The exposed face of a β-sheet poses a mixed chemical problem: a binder must cover nonpolar side chains while finding partners for the hydroxyl groups and charges among them. Here the sheet belongs to an ACT domain-containing protein from Alphaproteobacteria, and the binder is a helical miniprotein of 79 residues. All structures and binding outcomes are computed, and none is measured.

Target sequence: MLTMLRAEGRVPQSATRVFPTVQTACFSVTADADPGMLSRVLGPVAKRGLVIDRVNALREEGADPVLLIDMQVSGLDDQGRDIVAAVLSQTVGVRSVLVCDKHAGRAA

Starting binder: SPEEELKQAVDQFENFVEMFKSYLDSGNEREKRSVKRHLHHNKKILENLLDTPAYRELFSEYKDVQKVFDEVIELEKKQ

A model of the two together, with the target as the first chain:
Amino acid sequence: MLTMLRAEGRVPQSATRVFPTVQTACFSVTADADPGMLSRVLGPVAKRGLVIDRVNALREEGADPVLLIDMQVSGLDDQGRDIVAAVLSQTVGVRSVLVCDKHAGRAA
Amino acid sequence: SPEEELKQAVDQFENFVEMFKSYLDSGNEREKRSVKRHLHHNKKILENLLDTPAYRELFSEYKDVQKVFDEVIELEKKQ
């Protein structure tokens, strides 16, 4: 178990109705390494009128080559996040979709 | 700046450690395999920055992350 990630102050004492910022969703997609795959994965976010905060893609070499795509998207509520995850999961060539909310980073 | 670049890599690494913990407990085999691939990739990004002495010096300020980073490396050796 990774004990050093128990961040003090990461979760406010009260998780009431006040969130200081819009949630950022992290989508981690494992997909076939096909020429159009990256475009197909990025499309659902663009169709919702959102600009991706950060995207990183790597073609993994080896016996089972895949495209690993990690993208961070702000401006999705829980329903929108789940809709995007479902659309990605139904996309031909997408093997898996992992999703989580990005936690607040370290204080500056 | 080197400080901001390292901060972004550390933040990204920590996000993937959280995702890894989430899916190790409740993911199916495909999801577990996928999260390990993504964690490895994001660990390598941080690792590559630390090849440069200036980034290693800055990283010394992230002692809690250093411990998690070492734990992930040990976990991967047992794979």

The binder meets the sheet mainly through helices 1 and 2. Each variant is made from the working design, the best so far, and its mutations carry forward only if the prediction improves.

## Variant 1: Ser34Glu/Asp64Lys

Binder Ser34, in helix 2, hydrogen-bonds to target Thr30 and Ser96, while binder Asp64, in helix 4, forms a salt bridge with target Arg106. With Ser34Glu/Asp64Lys introduced, predicted affinity falls. Glu34 keeps the bond to target Thr30, but Lys64 has no lasting partner. The lost salt bridge is a plausible cause, although this variant does not separate the mutations.

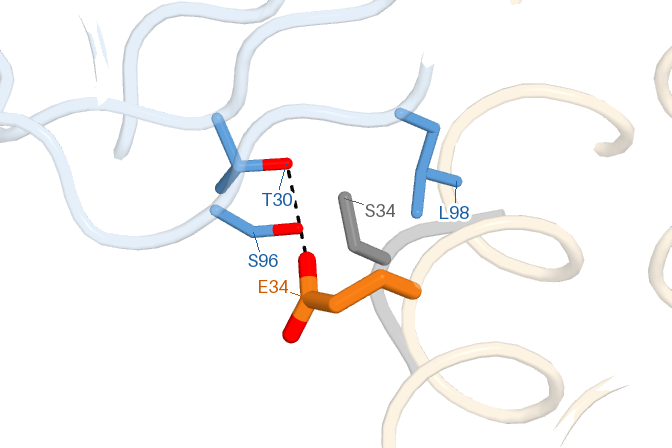
Ser34Glu is shown with the old side chain in gray, the new one in orange, and target Thr30, Ser96 and Leu98 in blue. The close-ups each come from a single predicted structure, whose polar contacts are dashed; the text goes by what most predictions agree on, which may be fewer bonds.

## Variant 2: Gln8Asn/Ser22Lys

In helix 1, Gln8 grazes target Arg54 and Ser22 makes no consistent contact. Against the working design, the Gln8Asn/Ser22Lys variant is predicted to bind more tightly. Asn8 remains peripheral, whereas Lys22 hydrogen-bonds to the backbone of target Val99, so its longer reach may explain the gain. Both mutations carry forward.

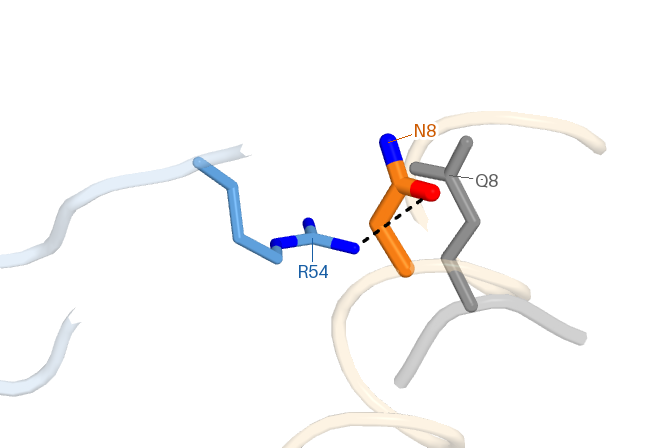
Gln8Asn is shown beside target Arg54.

## Variant 3: Gln12Ile

Gln12, in helix 1, lies against target Arg54 and hydrogen-bonds to target Gln72. The binder bearing Gln12Ile is expected to hold about as well as the working design. Isoleucine keeps the packing but cannot form the hydrogen bond, which therefore appears dispensable here.

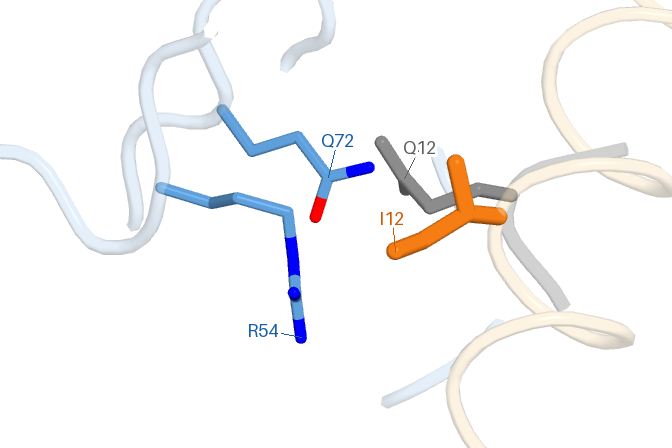
Gln12Ile is shown near target Arg54 and Gln72, with the old binder overlaid on the new pose.

## Variant 4: Met19Glu

Met19, in helix 1, rests on target Cys26, Leu98, Val99 and Cys100. With Met19Glu introduced, computed affinity holds roughly steady. Glu19 still touches target Leu98 and Cys100 and adds a hydrogen bond to target Ser28, which may offset the cost of placing a carboxylate on a largely nonpolar patch.

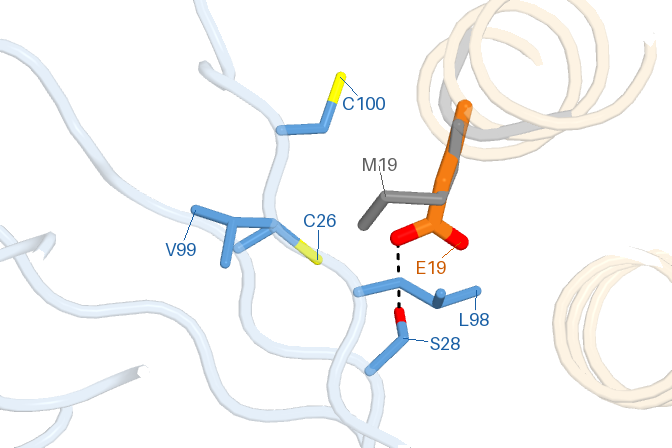
Met19Glu is shown among target Cys26, Ser28, Leu98, Val99 and Cys100.

## Variant 5: Lys22Arg/Tyr23Glu/Arg37Lys

Binder Lys22 and Tyr23 both hydrogen-bond to the backbone of target Val99, and the tyrosine covers target Leu98. Arg37, in helix 2, forms salt bridges with target Glu60 and Asp64. Compared with the working design, this variant is predicted to bind more weakly. The pose shifts, Arg22 and Glu23 both disengage, and Lys37 retains only one bridge, to target Glu60. Any of these losses could contribute.

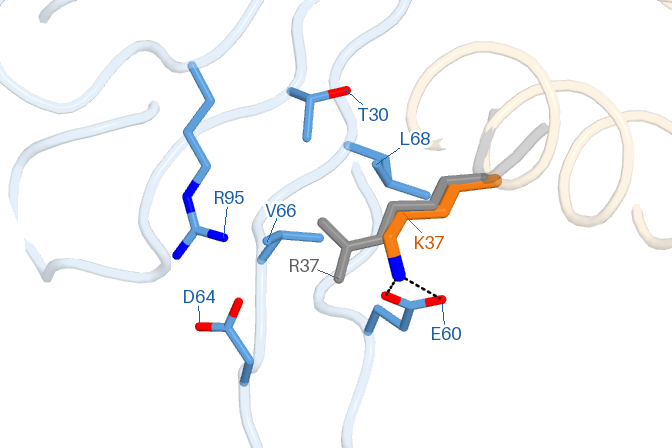
Arg37Lys is shown with target Glu60, Asp64, Val66 and Leu68.

## Variant 6: Arg30Ile

Arg30, in helix 2, touches target Ser96 and hydrogen-bonds to the backbone of target Arg95. The binder bearing Arg30Ile is modelled to hold better than the working design, which it replaces. Ile30 only brushes those residues, so the contacts do not explain the gain. Removing a positive charge near target Arg95 may help.

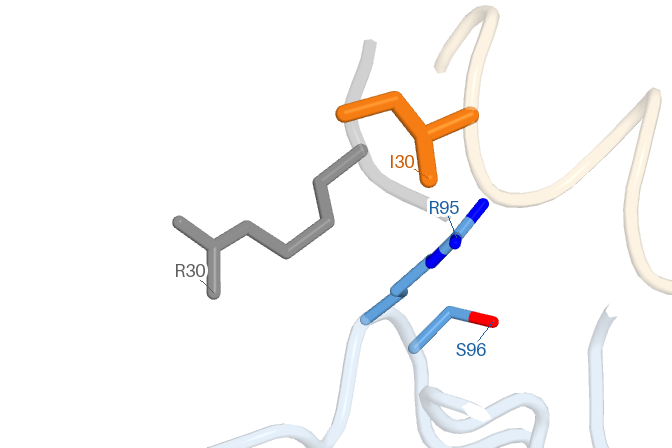
Arg30Ile is shown beside target Arg95 and Ser96.

## Variant 7: Glu14Gln/Tyr23His/Lys63Pro

In helix 1, Glu14 pairs with target Arg106 and Tyr23 engages target Leu98 and Val99; Lys63, in helix 4, has no regular target partner. With all three mutations introduced, predicted affinity falls sharply. The binder shifts, and none of the new residues maintains contact. Loss of the tyrosine, loss of the salt bridge and helix distortion by proline are all possible causes.

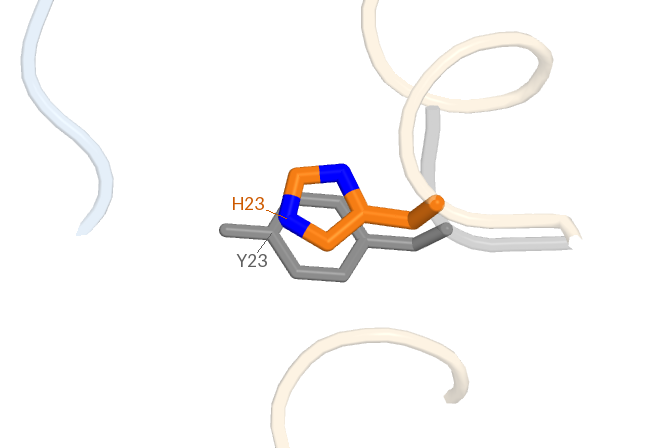
Tyr23His is shown with the old binder overlaid on the new pose and no target residue near enough to draw.

## Variant 8: Ser34Glu

Binder Ser34, which hydrogen-bonds to target Thr30 and Ser96, now changes alone. The Ser34Glu variant and the working design are predicted to bind about equally. Glu34 lies against both residues and keeps the bond to target Thr30. This tolerance points to Asp64Lys as the liability in variant 1, although the background differs.

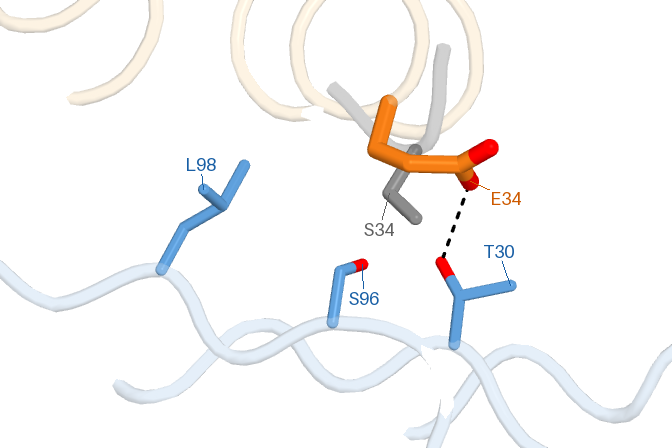
Ser34Glu is shown with target Thr30, Ser96 and Leu98.

## Variant 9: Tyr23Lys/Leu58Phe

Binder Tyr23 covers target Leu98 and bonds to the backbone of target Val99, while binder Leu58, in helix 3, makes no sustained target contact. The binder bearing Tyr23Lys/Leu58Phe is expected to hold far worse than the working design. In a shifted pose, Lys23 reaches target Leu98 but lacks the backbone bond. Tyrosine loss is again suspect, though Phe58 could disturb the binder's own packing.

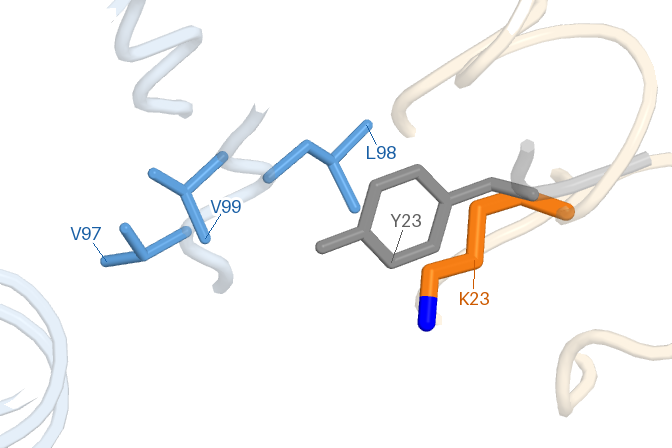
Tyr23Lys is shown beside target Val97, Leu98 and Val99.

## Variant 10: Gln12Ser/Glu14Gln

Binder Gln12 contacts target Arg54 and Gln72, and binder Glu14 pairs with target Arg106. With Gln12Ser/Glu14Gln introduced, modelled affinity falls. Ser12 only grazes target Arg54, Gln14 disengages, and the shifted binder also loses its Asp64 bridge to target Arg106. New salt bridges from binder Asp11 to target Arg54 and Lys102 apparently fail to compensate.

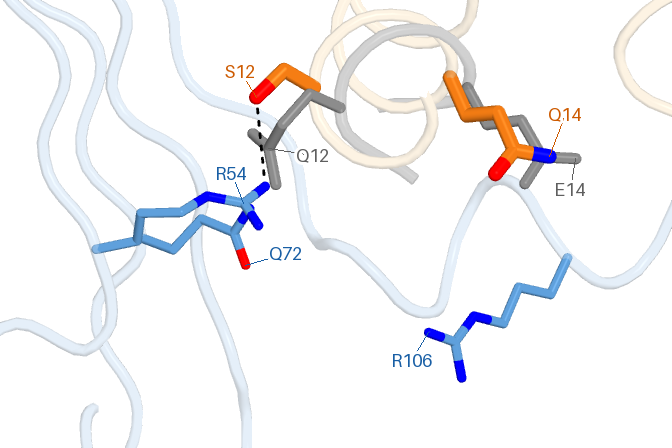
Gln12Ser/Glu14Gln is shown with target Arg54, Gln72 and Arg106.

## Variant 11: Glu31Tyr

Glu31, in helix 2, rests against target Leu98. Relative to the working design, the Glu31Tyr variant is predicted to bind more weakly. Tyr31 adds contact with target Ser96, but the pose moves and binder Gln12 releases target Arg54 and Gln72. Accommodating the bulky ring may cost more elsewhere than it gains locally.

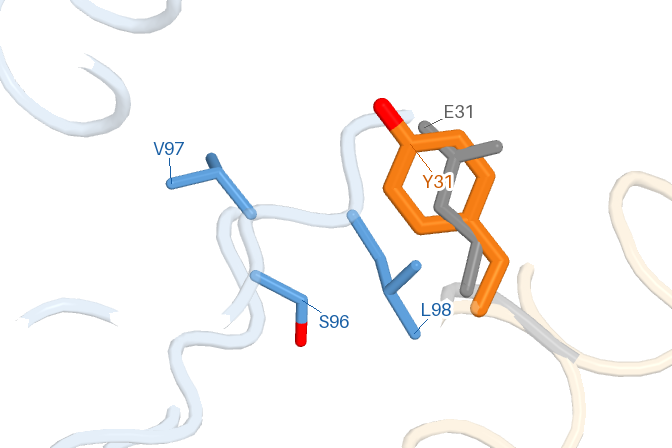
Glu31Tyr is shown beside target Ser96, Val97 and Leu98.

## Variant 12: Glu18Asn/His38Arg/His41Lys

Glu18, in helix 1, skims target Cys100. In helix 2, His38 hydrogen-bonds to target Thr30, Asp70 and the Val29 backbone, while binder His41 contacts target Leu58, Glu60 and Leu68. The binder bearing all three mutations is expected to hold about as well as the working design. In a shifted pose, Asn18 stays marginal, while Arg38 and Lys41 form salt bridges with target Asp70 and Glu60, respectively. These may balance the lost histidine contacts.

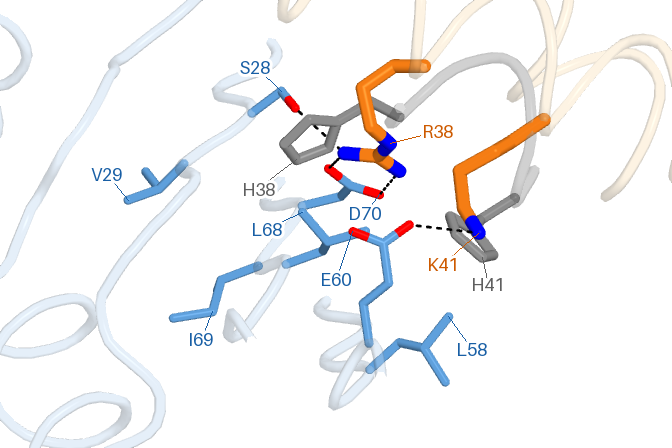
His38Arg/His41Lys is shown with target Ser28, Val29, Leu58, Glu60, Leu68 and Asp70.

## Variant 13: Glu31Gln/Ser34Glu/His38Arg

Along helix 2, Glu31 touches target Leu98, Ser34 bonds to target Thr30 and Ser96, and binder His38 bonds to target Val29, Thr30 and Asp70. With these mutations introduced, predicted affinity rises, and all three carry forward. The pose shifts: Gln31 hydrogen-bonds to the backbone of target Val97, Glu34 holds target Thr30, and Arg38 engages target Ser28, Leu68 and Asp70. Unlike glutamate, glutamine can donate a hydrogen bond, which may help, but its contribution is not isolated.

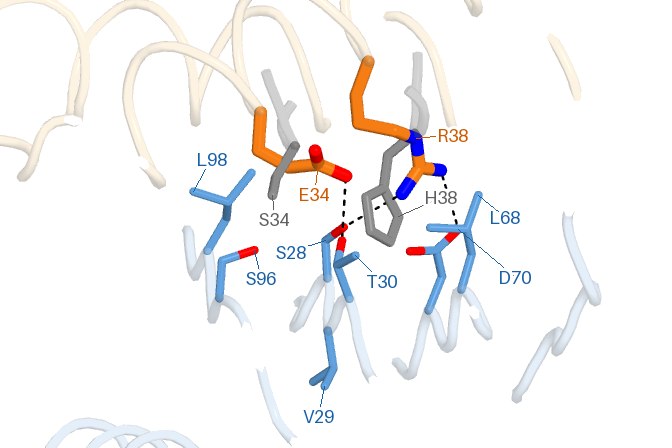
His38Arg and Ser34Glu are shown with target Ser28, Thr30, Leu68, Asp70 and Ser96.

## Variant 14: Glu14Asp/Arg38Thr

Binder Glu14 now lies against target Arg106, while binder Arg38 bonds to target Ser28, covers target Leu68 and pairs with target Asp70. Against the working design, the Glu14Asp/Arg38Thr variant is predicted to bind far more weakly. The pose moves and Asp14 gains a salt bridge to target Arg106, but Thr38 scarcely reaches the sheet. Threonine probably lacks the length and charge to replace arginine.

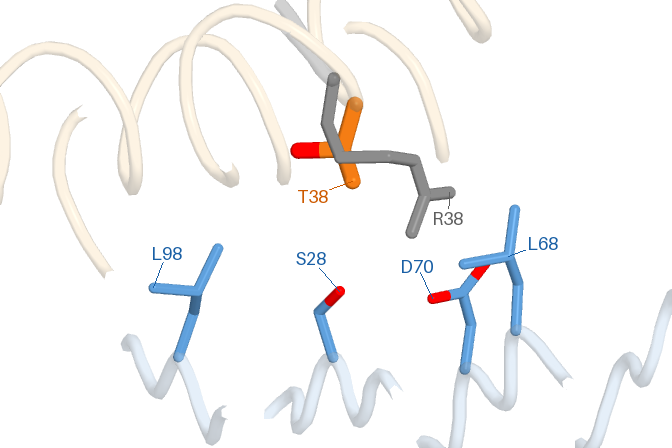
Arg38Thr is shown with target Ser28, Leu68, Asp70 and Leu98.

## Variant 15: Asp11Tyr

Asp11, in helix 1, forms salt bridges with target Lys102 and Arg106. The binder bearing Asp11Tyr is modelled to hold about as well as the working design. Tyr11 lies against target Arg54, Gln72 and Lys102 and hydrogen-bonds to the glutamine, apparently an even exchange for the charge pairs.

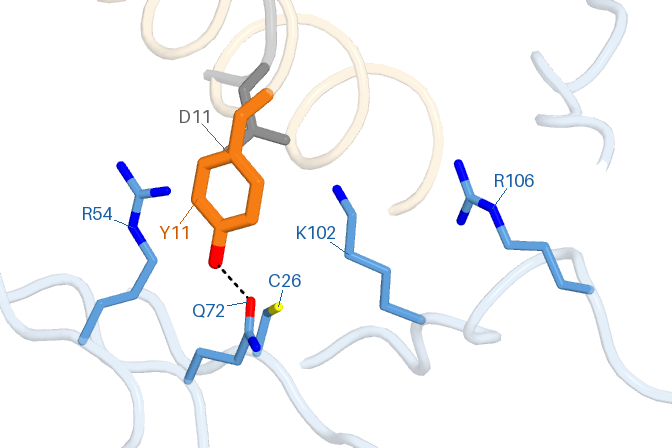
Asp11Tyr is shown among target Arg54, Gln72, Lys102 and Arg106.

## Variant 16: Arg38Ala

Binder Arg38, which engages target Ser28, Leu68 and Asp70, changes alone. With Arg38Ala introduced, computed affinity falls steeply. Ala38 keeps none of these contacts. This single mutation suggests that the arginine's combined hydrogen bond, packing and salt bridge carry much of the interface.

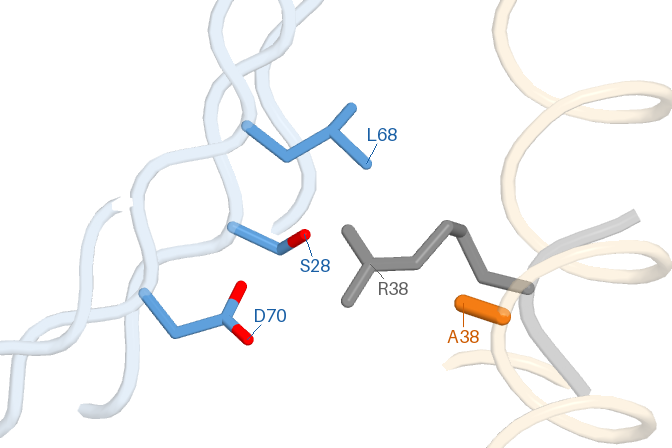
Arg38Ala is shown beside target Ser28, Leu68 and Asp70.

## Variant 17: Glu14Tyr/Arg38Phe

Binder Glu14 touches target Arg106, and binder Arg38 makes polar contacts with target Ser28 and Asp70. Compared with the working design, the Glu14Tyr/Arg38Phe variant is predicted to bind much more weakly. Tyr14 loses contact, while Phe38 covers target Ser28, Val29 and Leu68 without polar bonds. Bulk alone seems insufficient at position 38, although Glu14Tyr may share the blame.

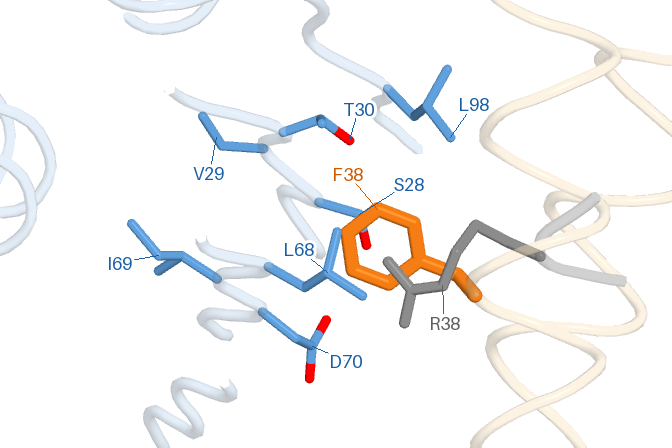
Arg38Phe is shown with target Ser28, Val29, Leu68 and Asp70.

## Variant 18: Glu18Pro

Glu18, within helix 1, now rests on target Cys100. The binder bearing Glu18Pro is expected to hold far worse than the working design. Pro18 keeps that contact, but binder Asp11 loses its bridges to target Lys102 and Arg106. Proline lacks a backbone amide hydrogen and probably distorts the helix that positions them.

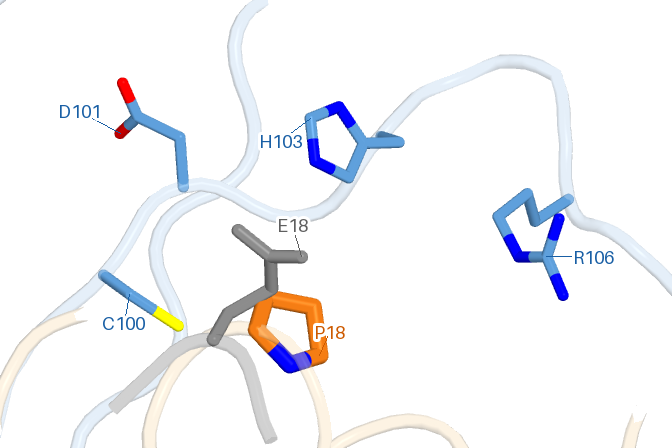
Glu18Pro is shown near target Cys100, Asp101, His103 and Arg106.

## The final design and what the target favors

The best design overall is variant 13, which carries Gln8Asn/Ser22Lys/Arg30Ile/Glu31Gln/Ser34Glu/His38Arg and is predicted, with a confidently modelled interface, to bind far better than the starting binder.

Final binder: SPEEELKNAVDQFENFVEMFKKYLDSGNEIQKREVKRRLHHNKKILENLLDTPAYRELFSEYKDVQKVFDEVIELEKKQ

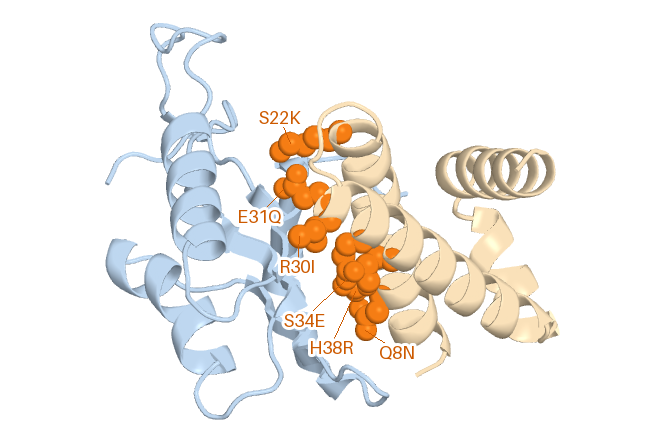
The final complex is shown with the target in pale blue, the binder in pale orange, and side chains that differ from the start as orange spheres.

On helix 2, the predictions favor a side chain at binder position 38 that can bond to target Asp70 while covering target Leu68. Arginine does this, as does histidine in earlier designs, whereas variants with alanine, threonine or phenylalanine fare far worse. Isoleucine is preferred to arginine at position 30, and binder Arg37 supplies a salt bridge to target Glu60.

The predictions also favor covering target Leu98 and hydrogen-bonding to the neighboring backbone, as binder Lys22, Tyr23 and Gln31 do together. Every variant lacking Tyr23 does worse, though none changes it alone. Binder positions 11, 12, 19 and 34 each tolerate a chemically different side chain that preserves some contact. The changes to avoid are proline within helix 1, a bulky ring at position 31 and, less certainly, removal of the acidic side chains at positions 14 and 64 near target Arg106.